A nanobody against a gammaproteobacterial transposase, mutation by mutation

The target is a protein from Gammaproteobacteria annotated as "transposase and inactivated derivative", or possibly one domain of it: MDNFKNTDFNALARSQTSIQMKMRLLALAHFQDGKSRTQISQFLKVSRTSVNKWVHVYLTEGLAGLQEKPRTGSTHIY

The starting binder is a nanobody (VHH): QVQLAETGGGLVQPGGARTLSCAASESIVSRIVMGWYRQAPGKPRELVAEIYRSGDLDYGDSLKGRFTISRDNAANTVNLQMNNLAPEDTALYYCNAILLERGTIRPYWGQGTQVTVSS

The predicted pose of the binder on its target:
């Protein structure tokens, strides 16, 4: 499976019930549109540190890396 | 497939300066997000600097003011000027390119170049 396949981050964000997951996916949607990490942090009102972490995790693990880390069981975005 | 080659690493004295360069295998430097990351022993890899297609820049928080990223479209390179280096800047420095075409976010990484600041 290609971890960096074509992804509609806006559609995925709309389908999430978790606010944390929506934020992560919206950050990646803006990054995909060419927005800088600084612009993303300002637009979403989140720290630069959070944006840097989400982008870094995506660049290393792809979509799977953005998953919430539940104590039991797992839920995949796709 | 993008290939990246870093140069410019080496040993430097505290307070010194160094320029790292990253050559891309294709003439794409002005059309793709490029940047530098670093990894010190026992620490996670962290953003140093990034330049976007628009020319917008991002820097790591602790590096602002000492490091400058730039593009040289004629040479097809991205350069990192590092000033006032300190032992905590000792790390393996990686070039990174991110392709944002066709609805993807696709990273490419160089093998890294070592910068060592003697204490």
């Amino acid at each position: 499976m290609d971890n960096f396949k074509n992804t509609d981050f806006n559609a995925l964000a709309r389908s999430q019930t978790s606010i944390q997951m929506k934020m992560r996916l919206l950050a990646l949607a803006h990054f995909q549109d060419g927005k800088s990490r600084t612009q993303i942090s300002q637009f979403l009102k989140v720290s630069r540190t959070s944006v840097n972490k989400w982008v870094h995790v995506y660049l290393t693990e792809g979509l799977a890396g953005l998953q919430e880390k539940p104590r039991t069981g797992s839920t995949h975005i796709y | 497939q993008v290939q990246l080659a870093e140069t410019g690493g080496g040993l430097v004295q505290p307070g010194g300066a160094r320029t790292l360069s990253c050559a891309a295998s294709e003439s794409i430097v002005s059309r793709i997000v490029m940047g530098w990351y670093r990894q010190a022993p026992g620490k996670p890899r962290e953003l140093v600097a990034e330049i976007y297609r628009s020319g917008d820049l991002d820097y790591g928080d602790s590096l602002k003011g000492r490091f400058t990223i730039s593009r040289d479209n004629a040479a097809n390179t991205v350069n990192l000027q590092m000033n006032n280096l300190a032992p905590e800047d000792t790390a393996l420095y990686y070039c990174n390119a991110i392709l944002l075409e066709r609805g993807t976010i696709r990273p490419y990484w160089g093998q890294g170049t070592q910068v060592t600041v003697s204490s």

The site takes in the target's N-terminal loop, a hydrophobic patch formed by the helical residues F9, L28, F31, Y58 and L59, and a polar region around R37, T38 and R48. Every structure and every verdict on binding here comes from computation rather than experiment. Numbering runs sequentially along each chain and follows no antibody scheme.

The nanobody's CDR3 follows the target's N-terminal loop and lays I98, L100, I105 and P107 on the hydrophobic patch. Its CDR2 residues E50, Y52 and D58 gather around target R37, joined by Y37 and L47 from the framework. Each design is made from, and compared with, the best so far, which I call the incumbent.

Under D58L and L100A, the interface is predicted to become far weaker, and the model cannot place the nanobody reliably. Binder D58 hydrogen bonds to target T38 and to the backbone of R37 and T38, which a leucine side chain cannot do. Alanine also shortens the side chain that rests on target F31. Either loss could be responsible.

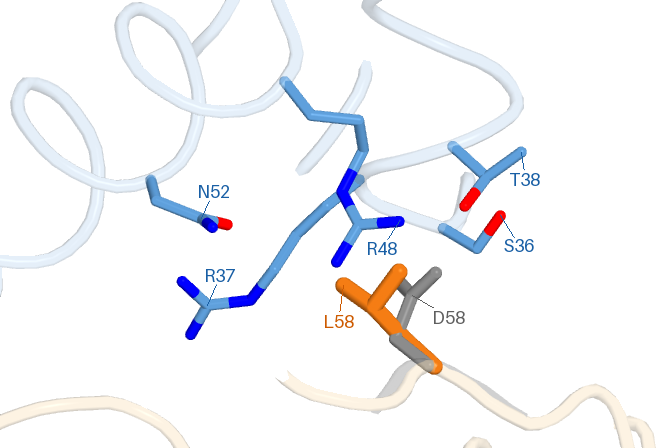
D58L overlaid on the incumbent's pose near target R37, T38 and R48, with the old side chain gray, the new one orange and target residues blue. The close-ups each come from a single predicted structure, whose polar contacts are dashed; a bond that most other predictions lack is treated as absent in the text.

With D56L and D58N, predicted binding is severely impaired, again with no dependable pose. Binder D56 only grazes target Q39, so I suspect position 58. Asparagine keeps the shape of aspartate but drops its charge, which may matter close to target R37 and R48.

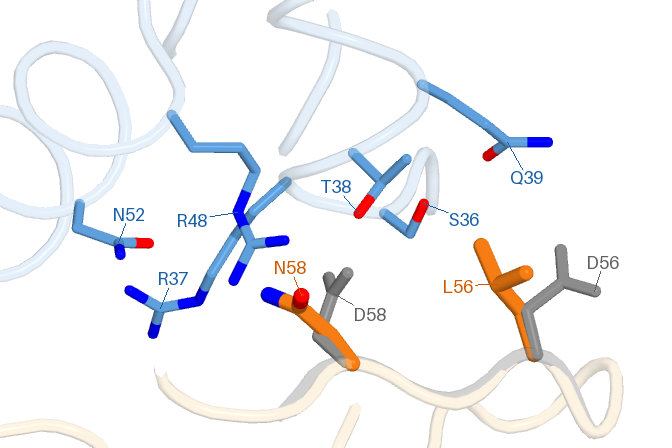
D58N and D56L overlaid on the incumbent's pose near target R37, T38, Q39 and R48.

The design carrying E50S, R53K and L100N is computed to be a much worse binder, and its placement is uncertain. Serine cannot reproduce the salt bridge from binder E50 to target R37, and asparagine puts a polar amide where leucine meets the ring of target F31. Binder R53 hardly reaches target G34, making that conservative swap the least likely cause.

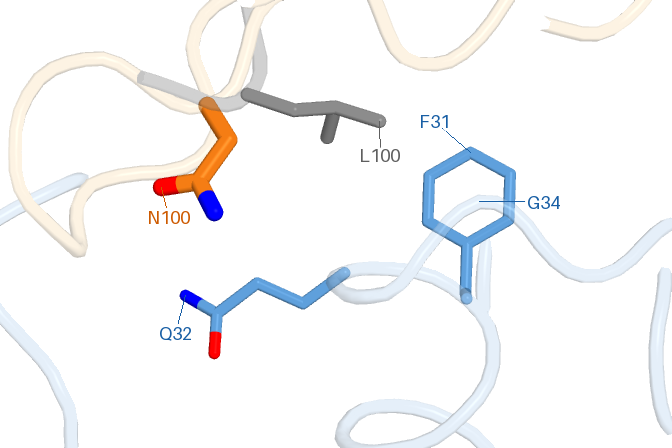
L100N with target F31, Q32 and G34.

Under G103L and T104I, predicted affinity goes up, and this design becomes the incumbent. Binder G103 holds target T7 and Q32 through its backbone alone. Leucine keeps both hydrogen bonds and adds a side chain that lies along target N6, T7 and D8. Binder I104 touches target N6 more lightly than the threonine does, and R102 loses its backbone bond to that residue, while E50 settles against target R37. The added packing at 103 is the likeliest gain, though the two mutations are not separated.

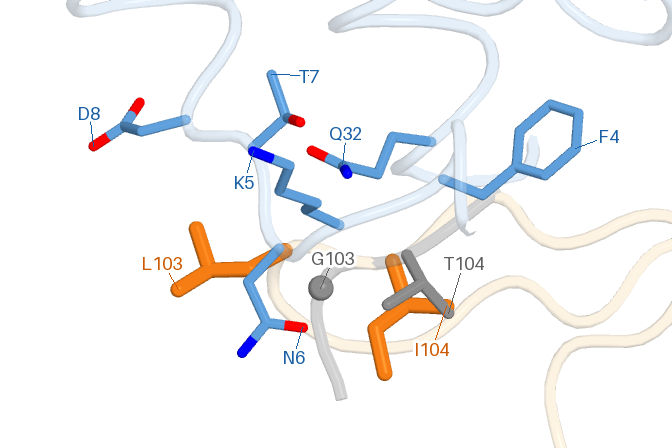
G103L and T104I with target N6, T7, D8 and Q32.

With L103Q, I105Y and P107W, the modelled interface becomes far weaker, and no trustworthy complex emerges. Binder I105 nestles among target F9, L28, F31, Q32 and Y58, while P107 lies against target F4 and L59. Two large aromatics probably overfill these spaces, and losing the proline may also loosen CDR3.

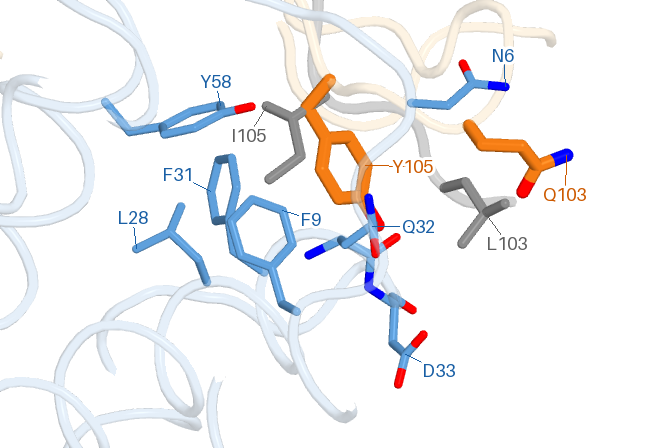
I105Y and L103Q overlaid on the incumbent's pose near target N6, F9, L28, F31 and Y58.

Binding under I98Y, L103Y and I104Q is expected to be badly impaired. There is no reliable pose to read, so I can only argue from the incumbent. Binder I98 fits against target F31 and L59, where tyrosine may be too bulky, and a ring at 103 may follow the target's N-terminal loop less well than leucine.

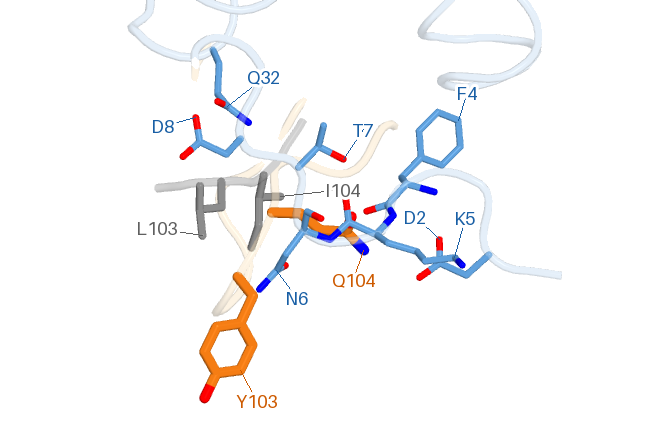
L103Y and I104Q overlaid on the incumbent's pose near target N6, T7, D8 and Q32.

The prediction for D58Q, I98M and L103H is a much worse binder, with no settled position on the target. In the incumbent, D58 makes a salt bridge to target R48 as well as its hydrogen bonds, and glutamine is both neutral and longer. The other mutations replace branched aliphatic side chains that contact the hydrophobic patch and the N-terminal loop, so the damage could be shared.

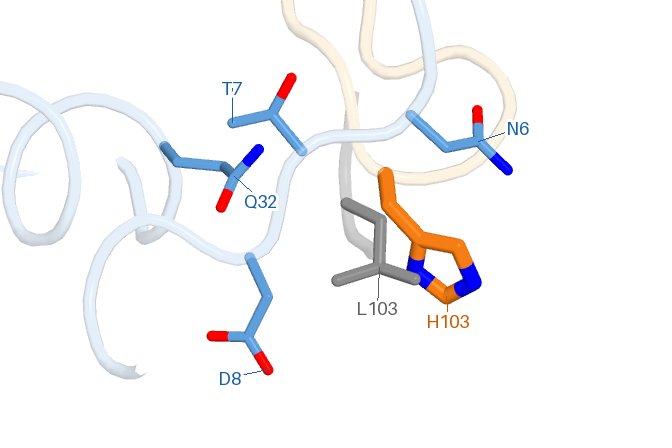
L103H with target N6, T7, D8 and Q32.

Under D56G, L103P and I104F, computed affinity drops steeply, although the nanobody still docks. Binder P103 retains the backbone bonds but no longer packs against target T7 and D8. G56 gives up faint contacts with target S36 and Q39, and E50 loses its packing against target R37. New contacts appear, including binder F104 against target K5 and N6 and a salt bridge from binder R102 to target D33, but apparently do not compensate. The contacts alone do not explain so large a fall.

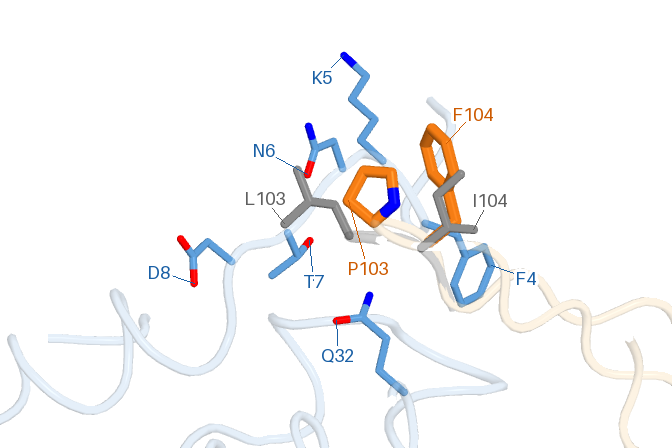
L103P and I104F with target K5, N6, T7 and D8.

With L103H and I104Y, the interface is predicted to weaken greatly. Histidine still lies along target N6, T7 and D8, but its backbone bond to target Q32 is gone, and the tyrosine merely brushes the surface. Further along CDR3, I105 loses target L28 and R106 loses its packing against target F4. My reading is that the two rings disturb how the rest of the loop sits.

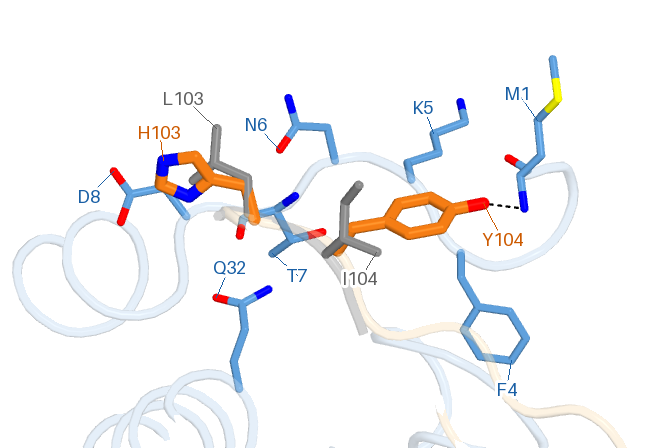
L103H and I104Y with target F4, N6, T7, D8 and Q32.

Predicted binding under L100V, E101R and I105L is improved, and all three mutations pass into the new incumbent. Binder V100 contacts target Q32 instead of F31, and R101 has no lasting contact with the target. L105 keeps target F9, F31, Q32 and Y58 but lets go of L28. Elsewhere, binder D56 gains a hydrogen bond to target Q39, while E50 and L103 lose packing against target R37 and T7, respectively. The reshaped aliphatic side chains may seat CDR3 more comfortably, but the contacts offer no clear cause.

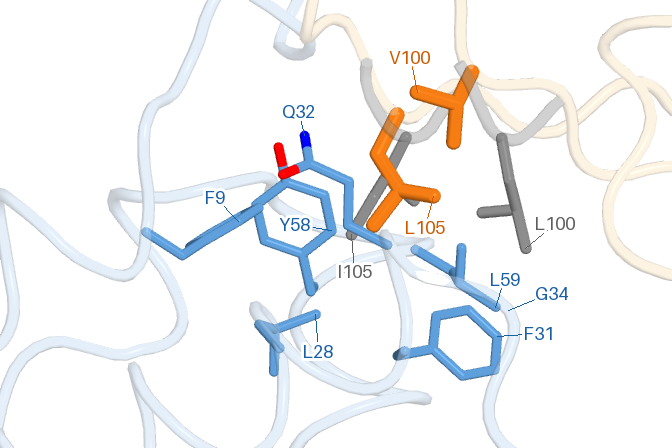
I105L and L100V with target F9, L28, F31, Q32 and Y58.

V33W with R102H gives what is expected to be a far poorer binder, and the model finds no convincing way to dock it. Binder V33, in CDR1, sits just within reach of target F31, and a light contact need not mean there is room for tryptophan. In this incumbent R102 again bonds to target N6, but through its backbone, which histidine could in principle also do. I therefore lean toward crowding at 33.

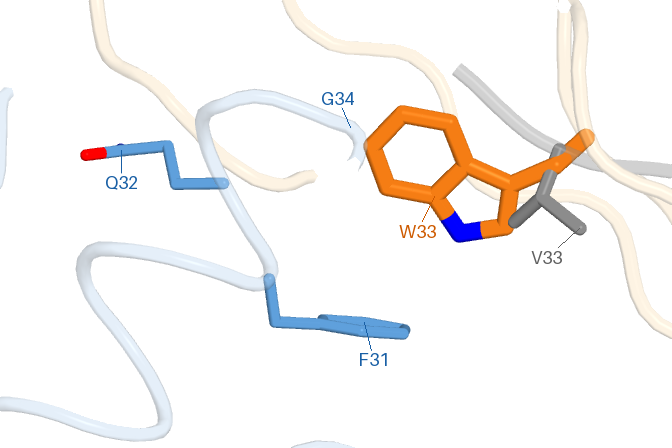
V33W with target F31, Q32 and G34.

Under Y52Q and L103N, predicted affinity holds about steady, and the incumbent stays. Binder Q52 gives up the ring's packing against target F31 and S36, but hydrogen bonds to the backbone of F31 and K35. Binder N103 keeps the backbone pairing with target T7, loses the bond to Q32 and gains one to N6. Binder R53 and R101 also pick up bonds to target Q32. The new polar contacts seem roughly to repay what is lost.

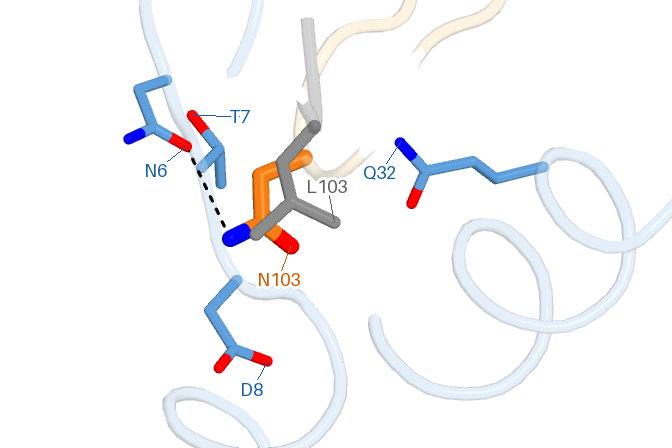
L103N with target N6, T7, D8 and Q32.

With I32Y and L99A, the modelled interface becomes stronger, and this design takes over as incumbent. Neither new side chain keeps up a contact with the target, even though the outgoing I32 rests against target F31 and G34. Binder V100 gains target F31, while binder D61 loses its salt bridge to target R48. The contacts do not account for the improvement, which may come indirectly from the way CDR1 and CDR3 are shaped.

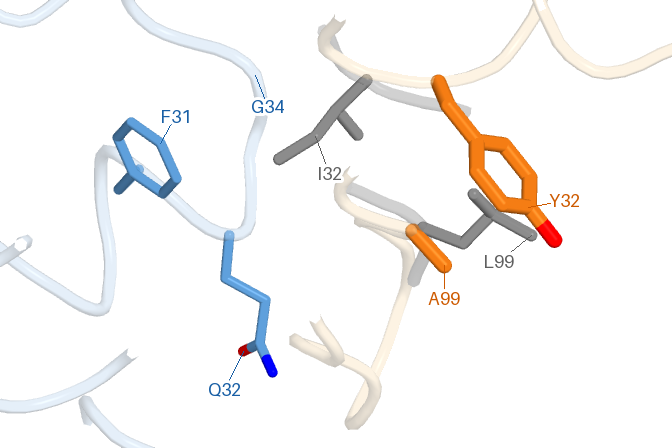
I32Y and L99A with target F31, Q32 and G34.

Binding under Y52D and P107K is predicted to be severely impaired, leaving no credible pose. Aspartate removes the ring that covers target F31, K35 and S36 and, unlike glutamine, cannot donate hydrogen bonds to the target backbone in exchange. Lysine brings a charge to where proline meets target F4 and L59. Both mutations plausibly pay for putting charge against nonpolar surface.

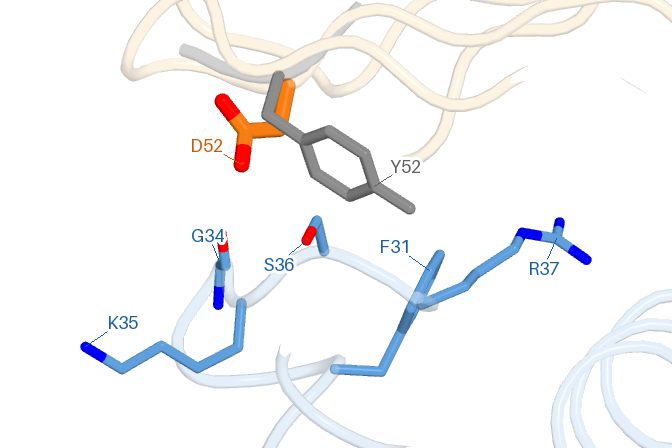
Y52D overlaid on the incumbent's pose near target F31, K35, S36 and R37.

Y52F with L105I is, by the computation, probably a worse binder. Phenylalanine preserves the ring's packing but lacks the hydroxyl, and the hydrogen bond to the backbone of target R37 disappears. Binder I105 recovers target L28 and L103 recovers its packing against target T7, yet I104 loses a backbone bond to target Q32. The lost hydrogen bonds may outweigh the extra packing, particularly as phenylalanine offers no substitutes of the kind glutamine makes.

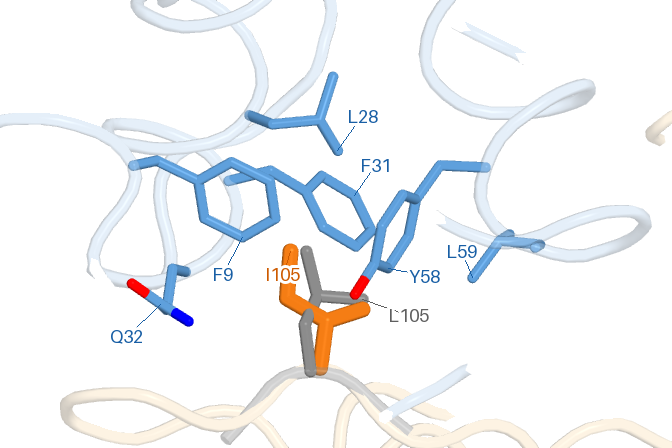
L105I with target F9, L28, F31, Q32 and Y58.

Under V100L and I104L, computed affinity goes down. Binder L100 keeps target F31 but loses Q32, whereas valine in the incumbent touches both. The backbone bond from binder position 104 to target Q32 is unchanged. The visible loss is thus at 100, though losing β-branching at either position could also alter the loop's preferred shape.

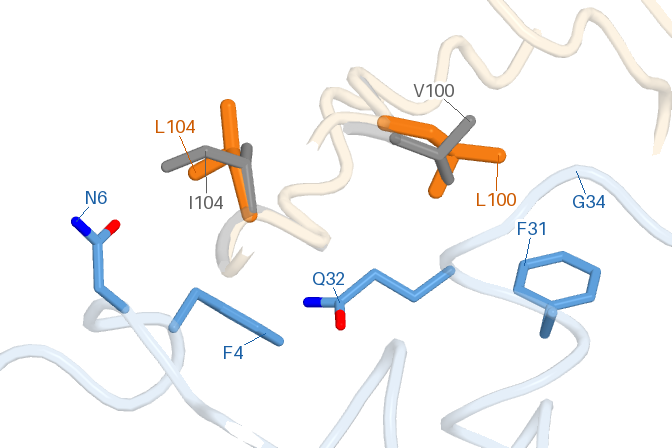
V100L and I104L with target F4, N6, F31 and Q32.

The best design overall carries I32Y, L99A, L100V, E101R, G103L, T104I and I105L. Its interface is modelled with confidence, and it is predicted to bind far better than the starting nanobody.

Its sequence is: QVQLAETGGGLVQPGGARTLSCAASESIVSRYVMGWYRQAPGKPRELVAEIYRSGDLDYGDSLKGRFTISRDNAANTVNLQMNNLAPEDTALYYCNAIAVRRLILRPYWGQGTQVTVSS

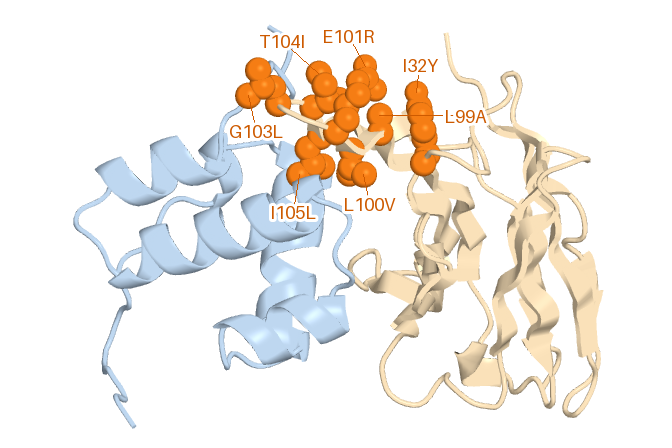
The final complex, with the target pale blue, the binder pale orange and the side chains that differ from the start as orange spheres.

The predictions favor a binder that meets this target with a polar CDR2 and a largely aliphatic CDR3. On the polar side, they favor the acids E50 and D58 facing target R37, T38 and R48, supported by framework Y37 and L47. Binder position 52 does best with a side chain that both packs and donates a hydrogen bond: tyrosine, or glutamine when paired with L103N.

In CDR3, they favor modest nonpolar side chains, I98, V100, L105 and P107, over the patch around target F31. Binder position 103 pairs its backbone with target T7, with leucine packing along the loop and asparagine a possible alternative, while binder R106 forms a salt bridge with target D2.

They disfavor designs that remove the acid at binder position 50 or 58, put a charge at 52 and 107, introduce proline or histidine at 103, or bring large aromatics into 33 or the contacting positions of CDR3. All of these mutations come in combinations, so each preference is an inference rather than the isolated effect of one residue.